The starting design was a 93-residue minibinder that lay against a mycobacterial anti-sigma factor antagonist, with its fourth helix in the middle of the interface and its third and fifth on the flanks. The structures and binding effects described here were all computed, with nothing measured in the lab.

Target sequence: MKTTVTVDPTTRSATVHLAGDLDFTTSEPFLTTVRRVLDDHPNLQKLRLDCTELSFCDSAGLSALLLVHRRTSAAGIDLRLDHRPPQLDRVLDVTGVLEHLTAPSGSDDAQDETVG

Starting binder: SPLKFTPEEMARHSGISLDEARELYEALEEVARRAEGKSPDEAERIVEEAKREAKEKFPGQFAAFAHFAHLIFISIYLGDRGFAAYRILLANN

Computed backbone of the complex, before any changes:
């Protein structure tokens, strides 16, 4: 698995792009990458995990995602998982984990920006 | 038994013999026992220590051990919902 990181200091957000399999051989490097991002950006508000190129996620992968959630929550950082593969999405949904890992859906309600 | 899976399910999922699965099962029961009542952070440390020991004791079946050790962690983290996660992951792998 490859991970790449992009940081947007204006929104105080970081995105970790996941490509390949998140499994027992790749979960430790993934967690190390996330830890480094949080250490390097102590004022971060949001962490996004971009799953567009994520091919597979097994039990070790799910464990790693839960640990990321615990660590970002402890730091007051909003965690998002974007573009989840259907199998992962189903596991997160039926277990109730998705609600813990993501911001309330109310953020998707566009507030009318005043034209003005 | 504190485990939500059987040696037969382990053997089928991982393509190992039933005898091998039974040996892993005994080790995994001990992991579950040590992790019972622990926080997710302590359970993670227990699972990682168990994986290090298993790599030496069960080198040919380490991937199977690691998979089921992580199911134990997920069960602790999710409580009652951990079984659902296990069933989905096992059925699709």
């Amino acid at each position: 698995m490859k991970t790449t990181v992009t940081v947007d200091p204006t929104t105080r957000s970081a995105t970790v792009h996941l490509a390949g399999d998140l499994d027992f051989t790749t979960s430790e490097p993934f967690l190390t990458t996330v830890r480094r991002v949080l250490d390097d950006h102590p004022n971060l508000q949001k962490l996004r995990l971009d799953c567009t190129e994520l091919s597979f996620c097994d039990s070790a992968g799910l464990s790693a995602l839960l640990l990321v959630h615990r660590r970002t929550s402890a730091a007051g950082i909003d965690l998002r998982l974007d573009h989840r593969p259907p199998q992962l999405d189903r596991v997160l949904d039926v277990t109730g984990v998705l609600e813990h890992l993501t911001a309330p859906s109310g953020s998707d309600d566009a507030q009318d920006e005043t034209v003005g | 038994s504190p485990l939500k899976f059987t040696p037969e399910e382990m053997a089928r999922h991982s393509g190992i013999s039933l005898d091998e699965a039974r040996e892993l099962y005994e080790a995994l029961e001990e992991v579950a026992r040590r992790a019972e009542g622990k926080s997710p952070d302590e359970a993670e440390r227990i699972v990682e220590e168990a994986k290090r020991e298993a790599k030496e004791k069960f080198p040919g079946q380490f991937a199977a051990f690691a998979h089921f050790a992580h199911l134990i962690f997920i069960s602790i983290y999710l409580g009652d919902r951990g079984f659902a996660a296990y069933r989905i992951l096992l059925a699709n792998n």

On helix 4, the binder's Phe62, Ala63 and Ala66 gathered around target Phe24. Binder His67, His70, Leu71, Phe73, Ile74 and Tyr77 followed, covering the target from Ser59 to Arg70. Helix 3 brought binder Pro40, Asp41 and Glu44 up to target Leu67 and Arg70, while helix 5 lay across target Val91, Val94 and Thr95.

Carrying H67F, the binder was predicted to bind better than the starting design. The helix 4 histidine had hydrogen-bonded to target Ser59. Phenylalanine kept the backbone hydrogen bond and laid its ring against the serine, suggesting that nonpolar coverage was worth more here than a polar side chain. Contacts also shifted elsewhere, with binder Glu44 gaining a salt bridge to target Arg71. This design became the incumbent.

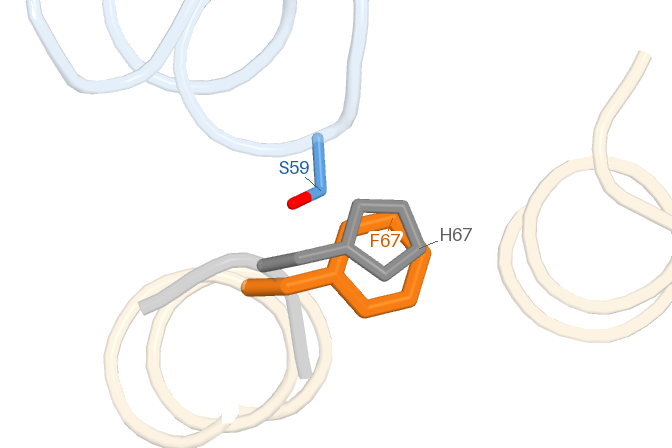
H67F beside target Ser59, with the old side chain gray, the new one orange and the target's residues blue. Each close-up shows one of several predicted models, with close polar atoms joined by dashes; the discussion ignores those that don't recur across predictions.

In this binder, Y77E sharply reduced predicted binding. Tyr77, on helix 4, had hydrogen-bonded to the backbone of target Leu66 and rested against Leu66, Arg70 and His100. Glutamate kept only a contact with Leu66, so losing both the broad ring and its hydrogen-bond donor was probably costly.

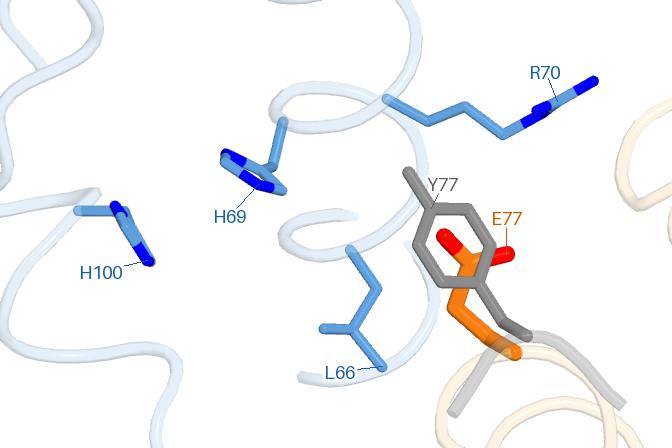
Y77E with target Leu66, His69, Arg70 and His100.

Here's what H70D did to the incumbent: it lowered modelled affinity by a wide margin. Binder His70 sat mid-interface over target Ser59, Ala60 and Ser63, hydrogen-bonding to Ser63. Aspartate touched the same residues but lost the hydrogen bonding. It may have been too short, and this uncharged patch offered little to compensate a buried carboxylate.

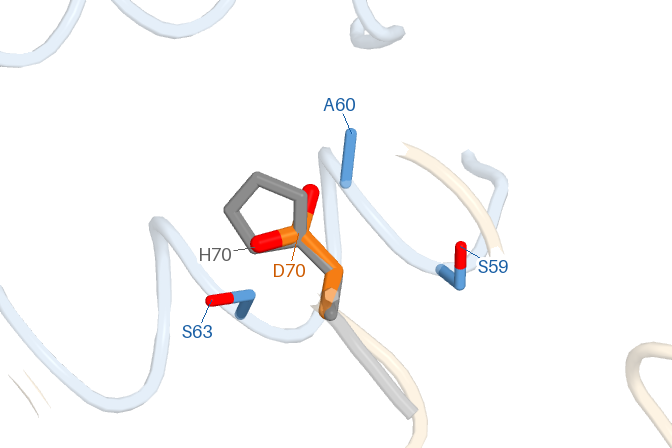
H70D with target Ser59, Ala60 and Ser63.

With H70N+Y77E+Y86F on the binder, computed affinity fell far below the incumbent's. The complex could not be modelled reliably, so the new contacts were unknown. Binder Tyr86 had had no consistent role at the interface, whereas His70 and Tyr77 both supplied hydrogen bonds. Y77E had been damaging alone, so this said little about asparagine at 70.

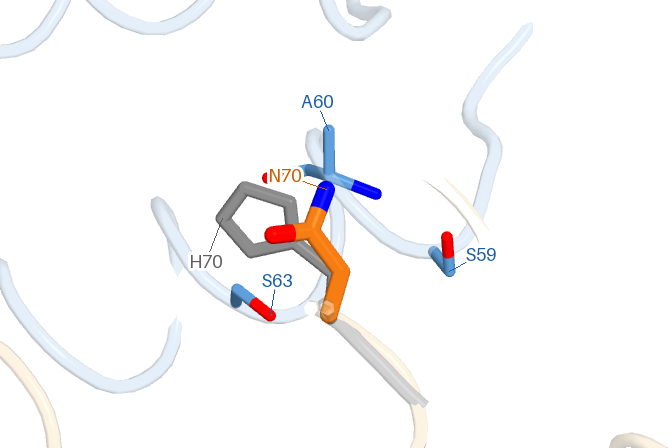
H70N with target Ser59, Ala60 and Ser63, the variant overlaid on the earlier design's pose.

For E44R+F67Y+I74L, the predicted outcome was a large loss of affinity, again without a trustworthy binding mode. Binder Glu44 had paired with target Arg71, so arginine there would plausibly be repelled. However, the design also altered Phe67 and Ile74, the binder's cover for target Ser59 and Leu62, and the effects could not be separated.

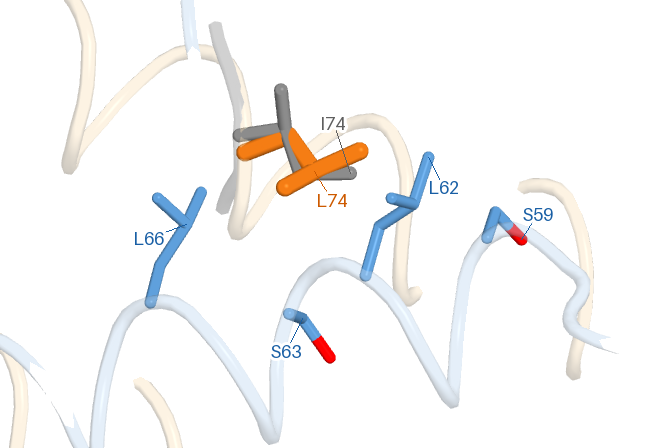
I74L with target Ser59, Leu62, Ser63 and Leu66.

Carrying F73Y, the binder was expected to bind much less well than the incumbent. Phe73, on helix 4, had lain against target Ser63 and Leu67. Tyrosine kept only Ser63, and the salt bridge from binder Glu44 to target Arg71 disappeared. The added hydroxyl apparently fitted poorly in a spot suited to a plain hydrophobic ring.

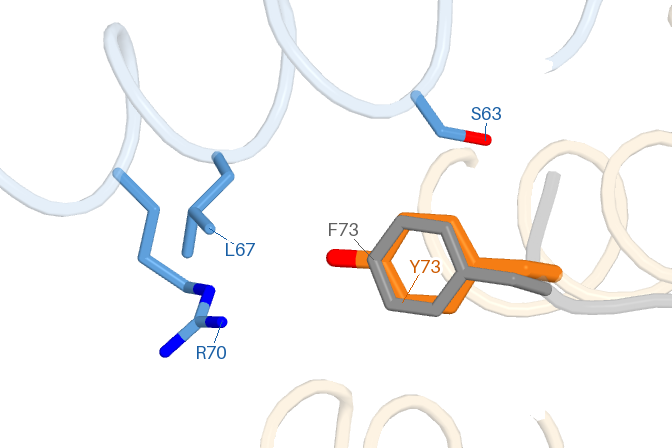
F73Y with target Ser63, Leu67 and Arg70.

In this binder, P40Q+D41S+E44P greatly weakened predicted binding. These helix 3 positions had engaged target Leu67, Arg70 and Arg71. Afterwards Gln40 only grazed Arg70, Ser41 and Pro44 made no lasting contact, and the binder shifted on the target. Removing the acidic partners of the arginines was a likely cause, though a proline inside the helix could also have distorted it.

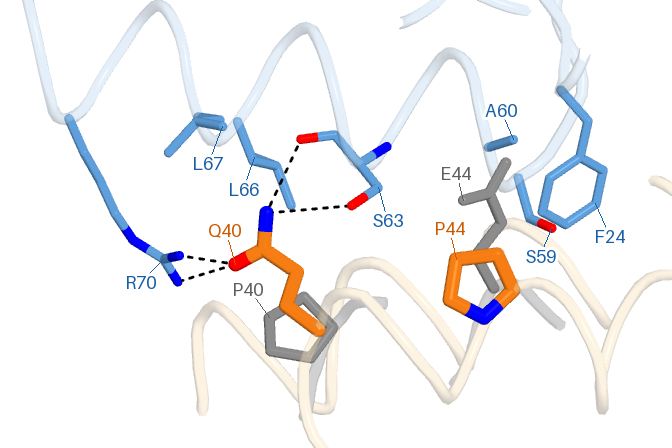
E44P and P40Q with target Phe24, Ser59, Ala60, Ser63, Leu66, Leu67 and Arg70, the old binder overlaid on the new pose.

Here's what R81H did: it lowered predicted affinity. In the incumbent, Arg81 on helix 5 formed a salt bridge with target Glu99. Histidine, shorter and mostly neutral, lost that pairing and merely brushed target Thr95, which suggested that this edge of the site rewards reach and positive charge.

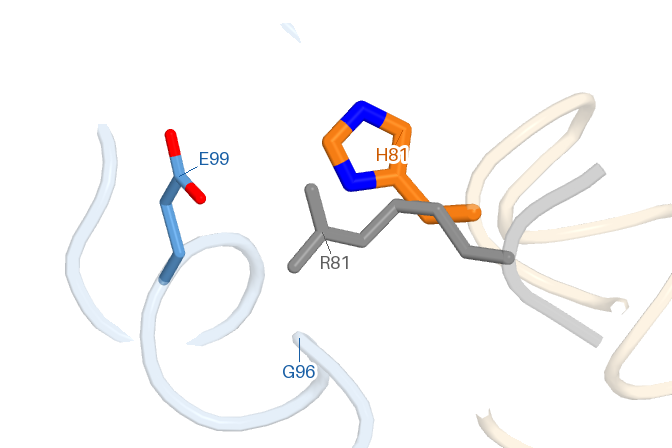
R81H with target Gly96 and Glu99.

With A66S+A84L+I88L on the binder, computed affinity rose above the incumbent's. Ser66 touched target Phe24 as the alanine had. On helix 5, Leu84 still only skimmed target Val94, and Leu88 kept the isoleucine's contact with Val94 while losing Thr95. The contacts did not explain the gain, and no single substitution could be credited. All three were carried forward with H67F as the new incumbent.

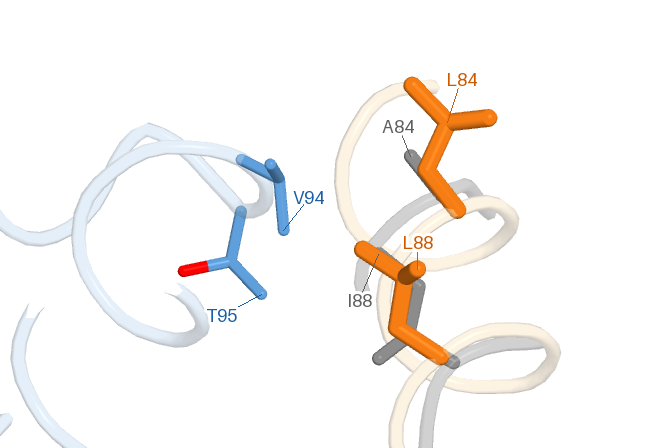
I88L and A84L with target Val94 and Thr95.

For H70D+F73Y+Y77E, the prediction was a steep loss of affinity. The binder moved, and Asp70 lost the histidine's hydrogen bond to target Ser63. Tyr73 now lay against target Leu66 and Leu67, while Glu77 hydrogen-bonded to target His100 instead of the Leu66 backbone. Each substitution had been unfavorable alone, and the rearranged contacts did not rescue them.

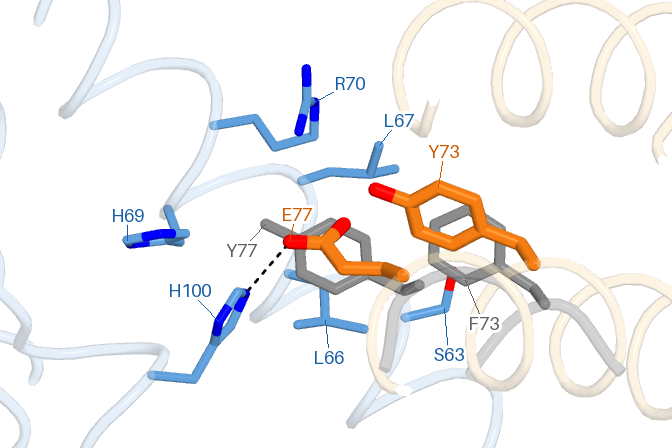
Y77E and F73Y with target Ser63, Leu66, Leu67, His69, Arg70 and His100.

Carrying Y77W+L88W+L89F, the binder was heavily impaired in modelled binding, even though each larger ring reached more of the target. Trp77 added target Leu67 and His100, Trp88 added Arg90 and Val91, and Phe89 settled against Asp58, Ser59 and Leu62. But the hydrogen bond to the target's Leu66 backbone was gone, as was the salt bridge from binder Asp41 to target Arg71. The extra bulk may have spoiled the fit.

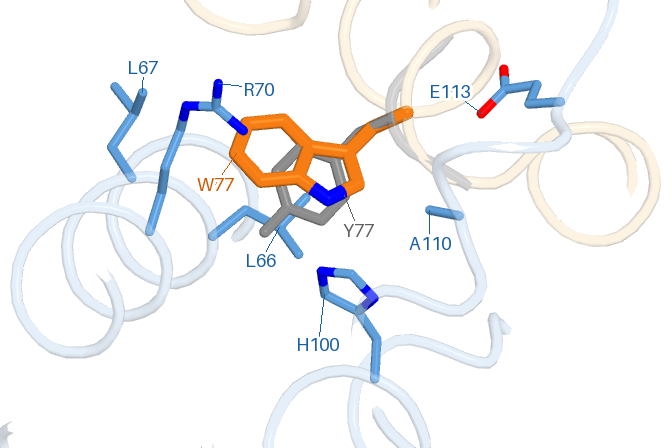
Y77W with target Leu66, Leu67, Arg70, His100, Ala110 and Glu113, the old binder overlaid on the new pose.

In this binder, A63I+H70M+L78M cut predicted binding severely and left the pose uncertain. All three positions lay on helix 4, where Ala63 had met target Phe24, His70 had bonded to target Ser63, and Leu78 had covered target Thr95 and Val97. Methionine could not reproduce the histidine's side-chain hydrogen bond, but either of the other substitutions might have contributed.

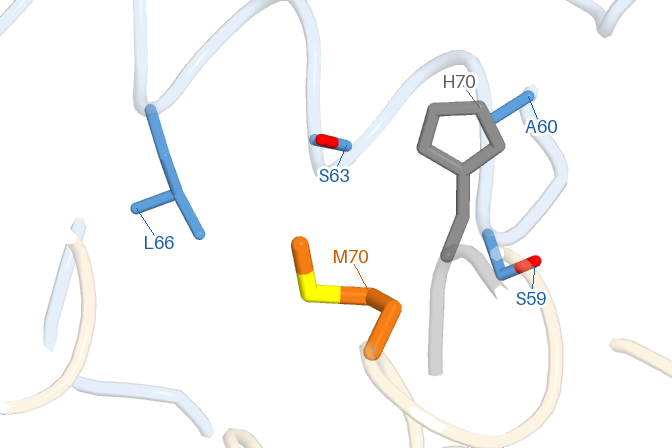
H70M with target Ser59, Ala60, Ser63 and Leu66.

Here's what F73Y did on the newer incumbent: it lowered computed affinity drastically. As before, the ring kept target Ser63 and lost Leu67. This time the binder's neighboring Ile74 also lost touch with target Leu66, and Tyr77 traded its bond to that residue's backbone for one to target His100. The hydroxyl seemed to disturb packing beyond its own position.

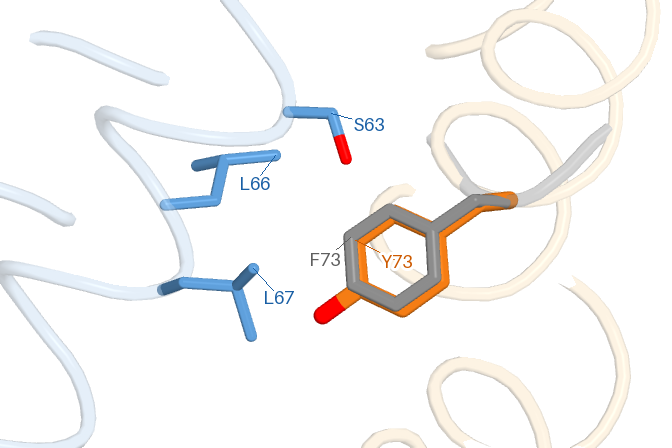
F73Y with target Ser63, Leu66 and Leu67.

With Y77E alone on that same incumbent, expected affinity decreased greatly. Glutamate stayed in contact with target Leu66 and Arg70 and even formed a salt bridge with the arginine. That apparently could not repay the loss of the tyrosine ring and its hydrogen bond to the Leu66 backbone. Binder Asp41 also lost its pairing with target Arg71.

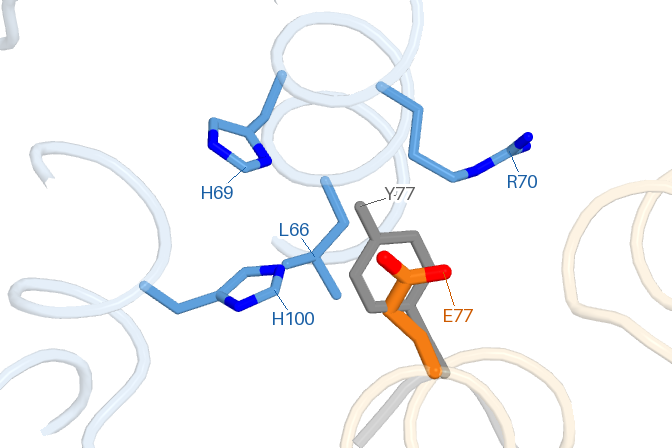
Y77E with target Leu66, His69, Arg70 and His100.

For P40A+E48D+L84M, the predicted outcome was a large drop in affinity, which the contacts did little to explain. Binder Ala40 touched target Arg70 as proline had, position 48 stayed out of the interface, and Met84 only brushed target Val94 and Thr95. An effect on the binder's own helices was possible but unproven.

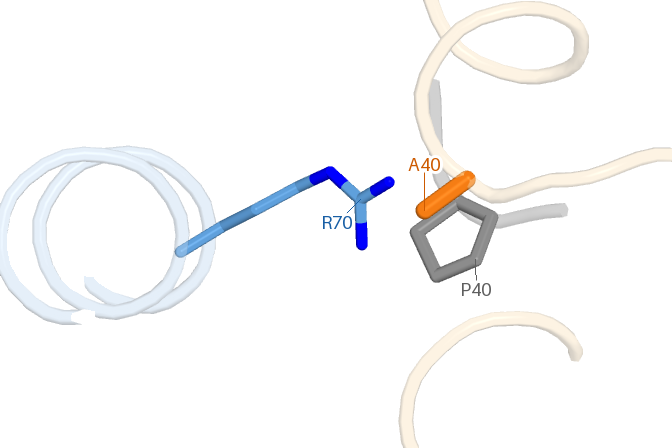
P40A beside target Arg70.

Carrying F67Y+F73G+L84D, the binder was predicted to be far weaker than the incumbent. Tyr67 kept target Ser59 and added Asp58, but Gly73 gave up Ser63 and Leu67, and Asp84 put a charge against hydrophobic Val94. Binder Tyr77 also lost its backbone hydrogen bond to the target. Replacing a central ring with helix-destabilizing glycine was a plausible cause, though it was not tested alone.

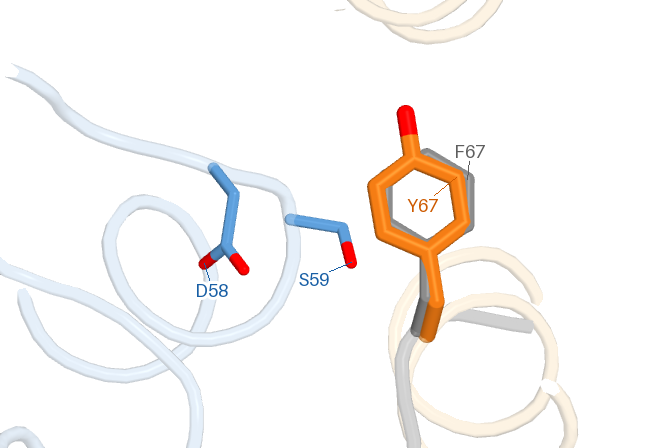
F67Y with target Asp58 and Ser59.

In this binder, P40T+E44Y+F67Y reduced modelled binding. Thr40 and Tyr67 preserved the contacts with target Arg70 and Ser59, respectively. Tyr44 spread over target Leu31, Ser63 and Leu67 but could not keep the salt bridge to Arg71, and binder Phe73 lost Leu67. The new ring may have competed with Phe73 for that leucine.

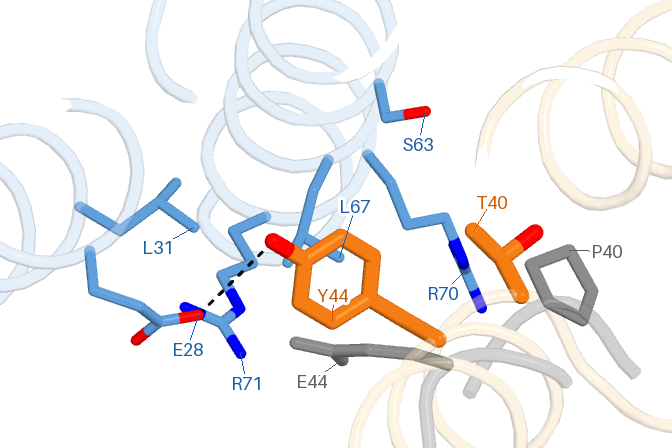
E44Y and P40T with target Glu28, Leu31, Ser63, Leu67, Arg70 and Arg71.

The best design overall was therefore H67F+A66S+A84L+I88L. It had a confidently modelled interface and was predicted to bind far better than the start.

Final binder: SPLKFTPEEMARHSGISLDEARELYEALEEVARRAEGKSPDEAERIVEEAKREAKEKFPGQFAAFSFFAHLIFISIYLGDRGFLAYRLLLANN

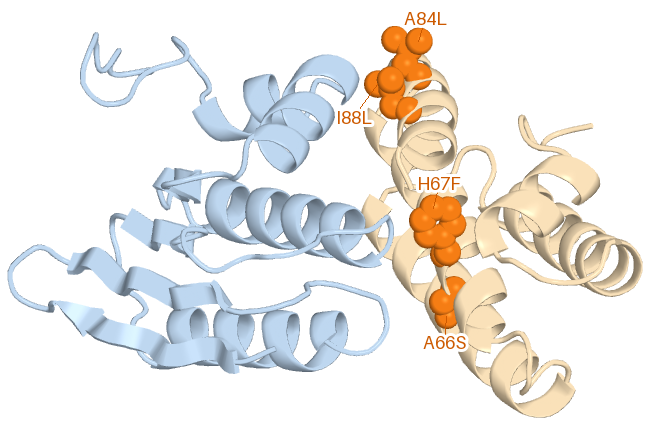
The final complex, with the target pale blue, the binder pale orange and the side chains that differ from the start as orange spheres.

For this target, the predictions favored a closely fitted, mostly aromatic face on binder helix 4. They preferred phenylalanine at 67 over target Ser59, histidine at 70 bonding to target Ser63, phenylalanine at 73 against target Leu67, and tyrosine at 77 bonding to the target's Leu66 backbone. Binder Leu71, Ile74 and Leu78 completed the hydrophobic cover, and Phe62, Ala63 and Ser66 met target Phe24, although none of these was tested individually.

At the edges, the predictions favored complementary charges: acids at binder 41 and 44 for target Arg70 and Arg71, and arginine at 81 for target Glu99. Leucines at binder 84 and 88, near target Val94, were supported only as a set with Ser66. The clearest things to avoid were an acid at binder 70 or 77 and a hydroxyl on the ring at 73. Designs that stripped the helix 3 acids or enlarged several side chains together also fared poorly, so the predictions favored preserving the central fit and its hydrogen bonds over simply touching more of the target.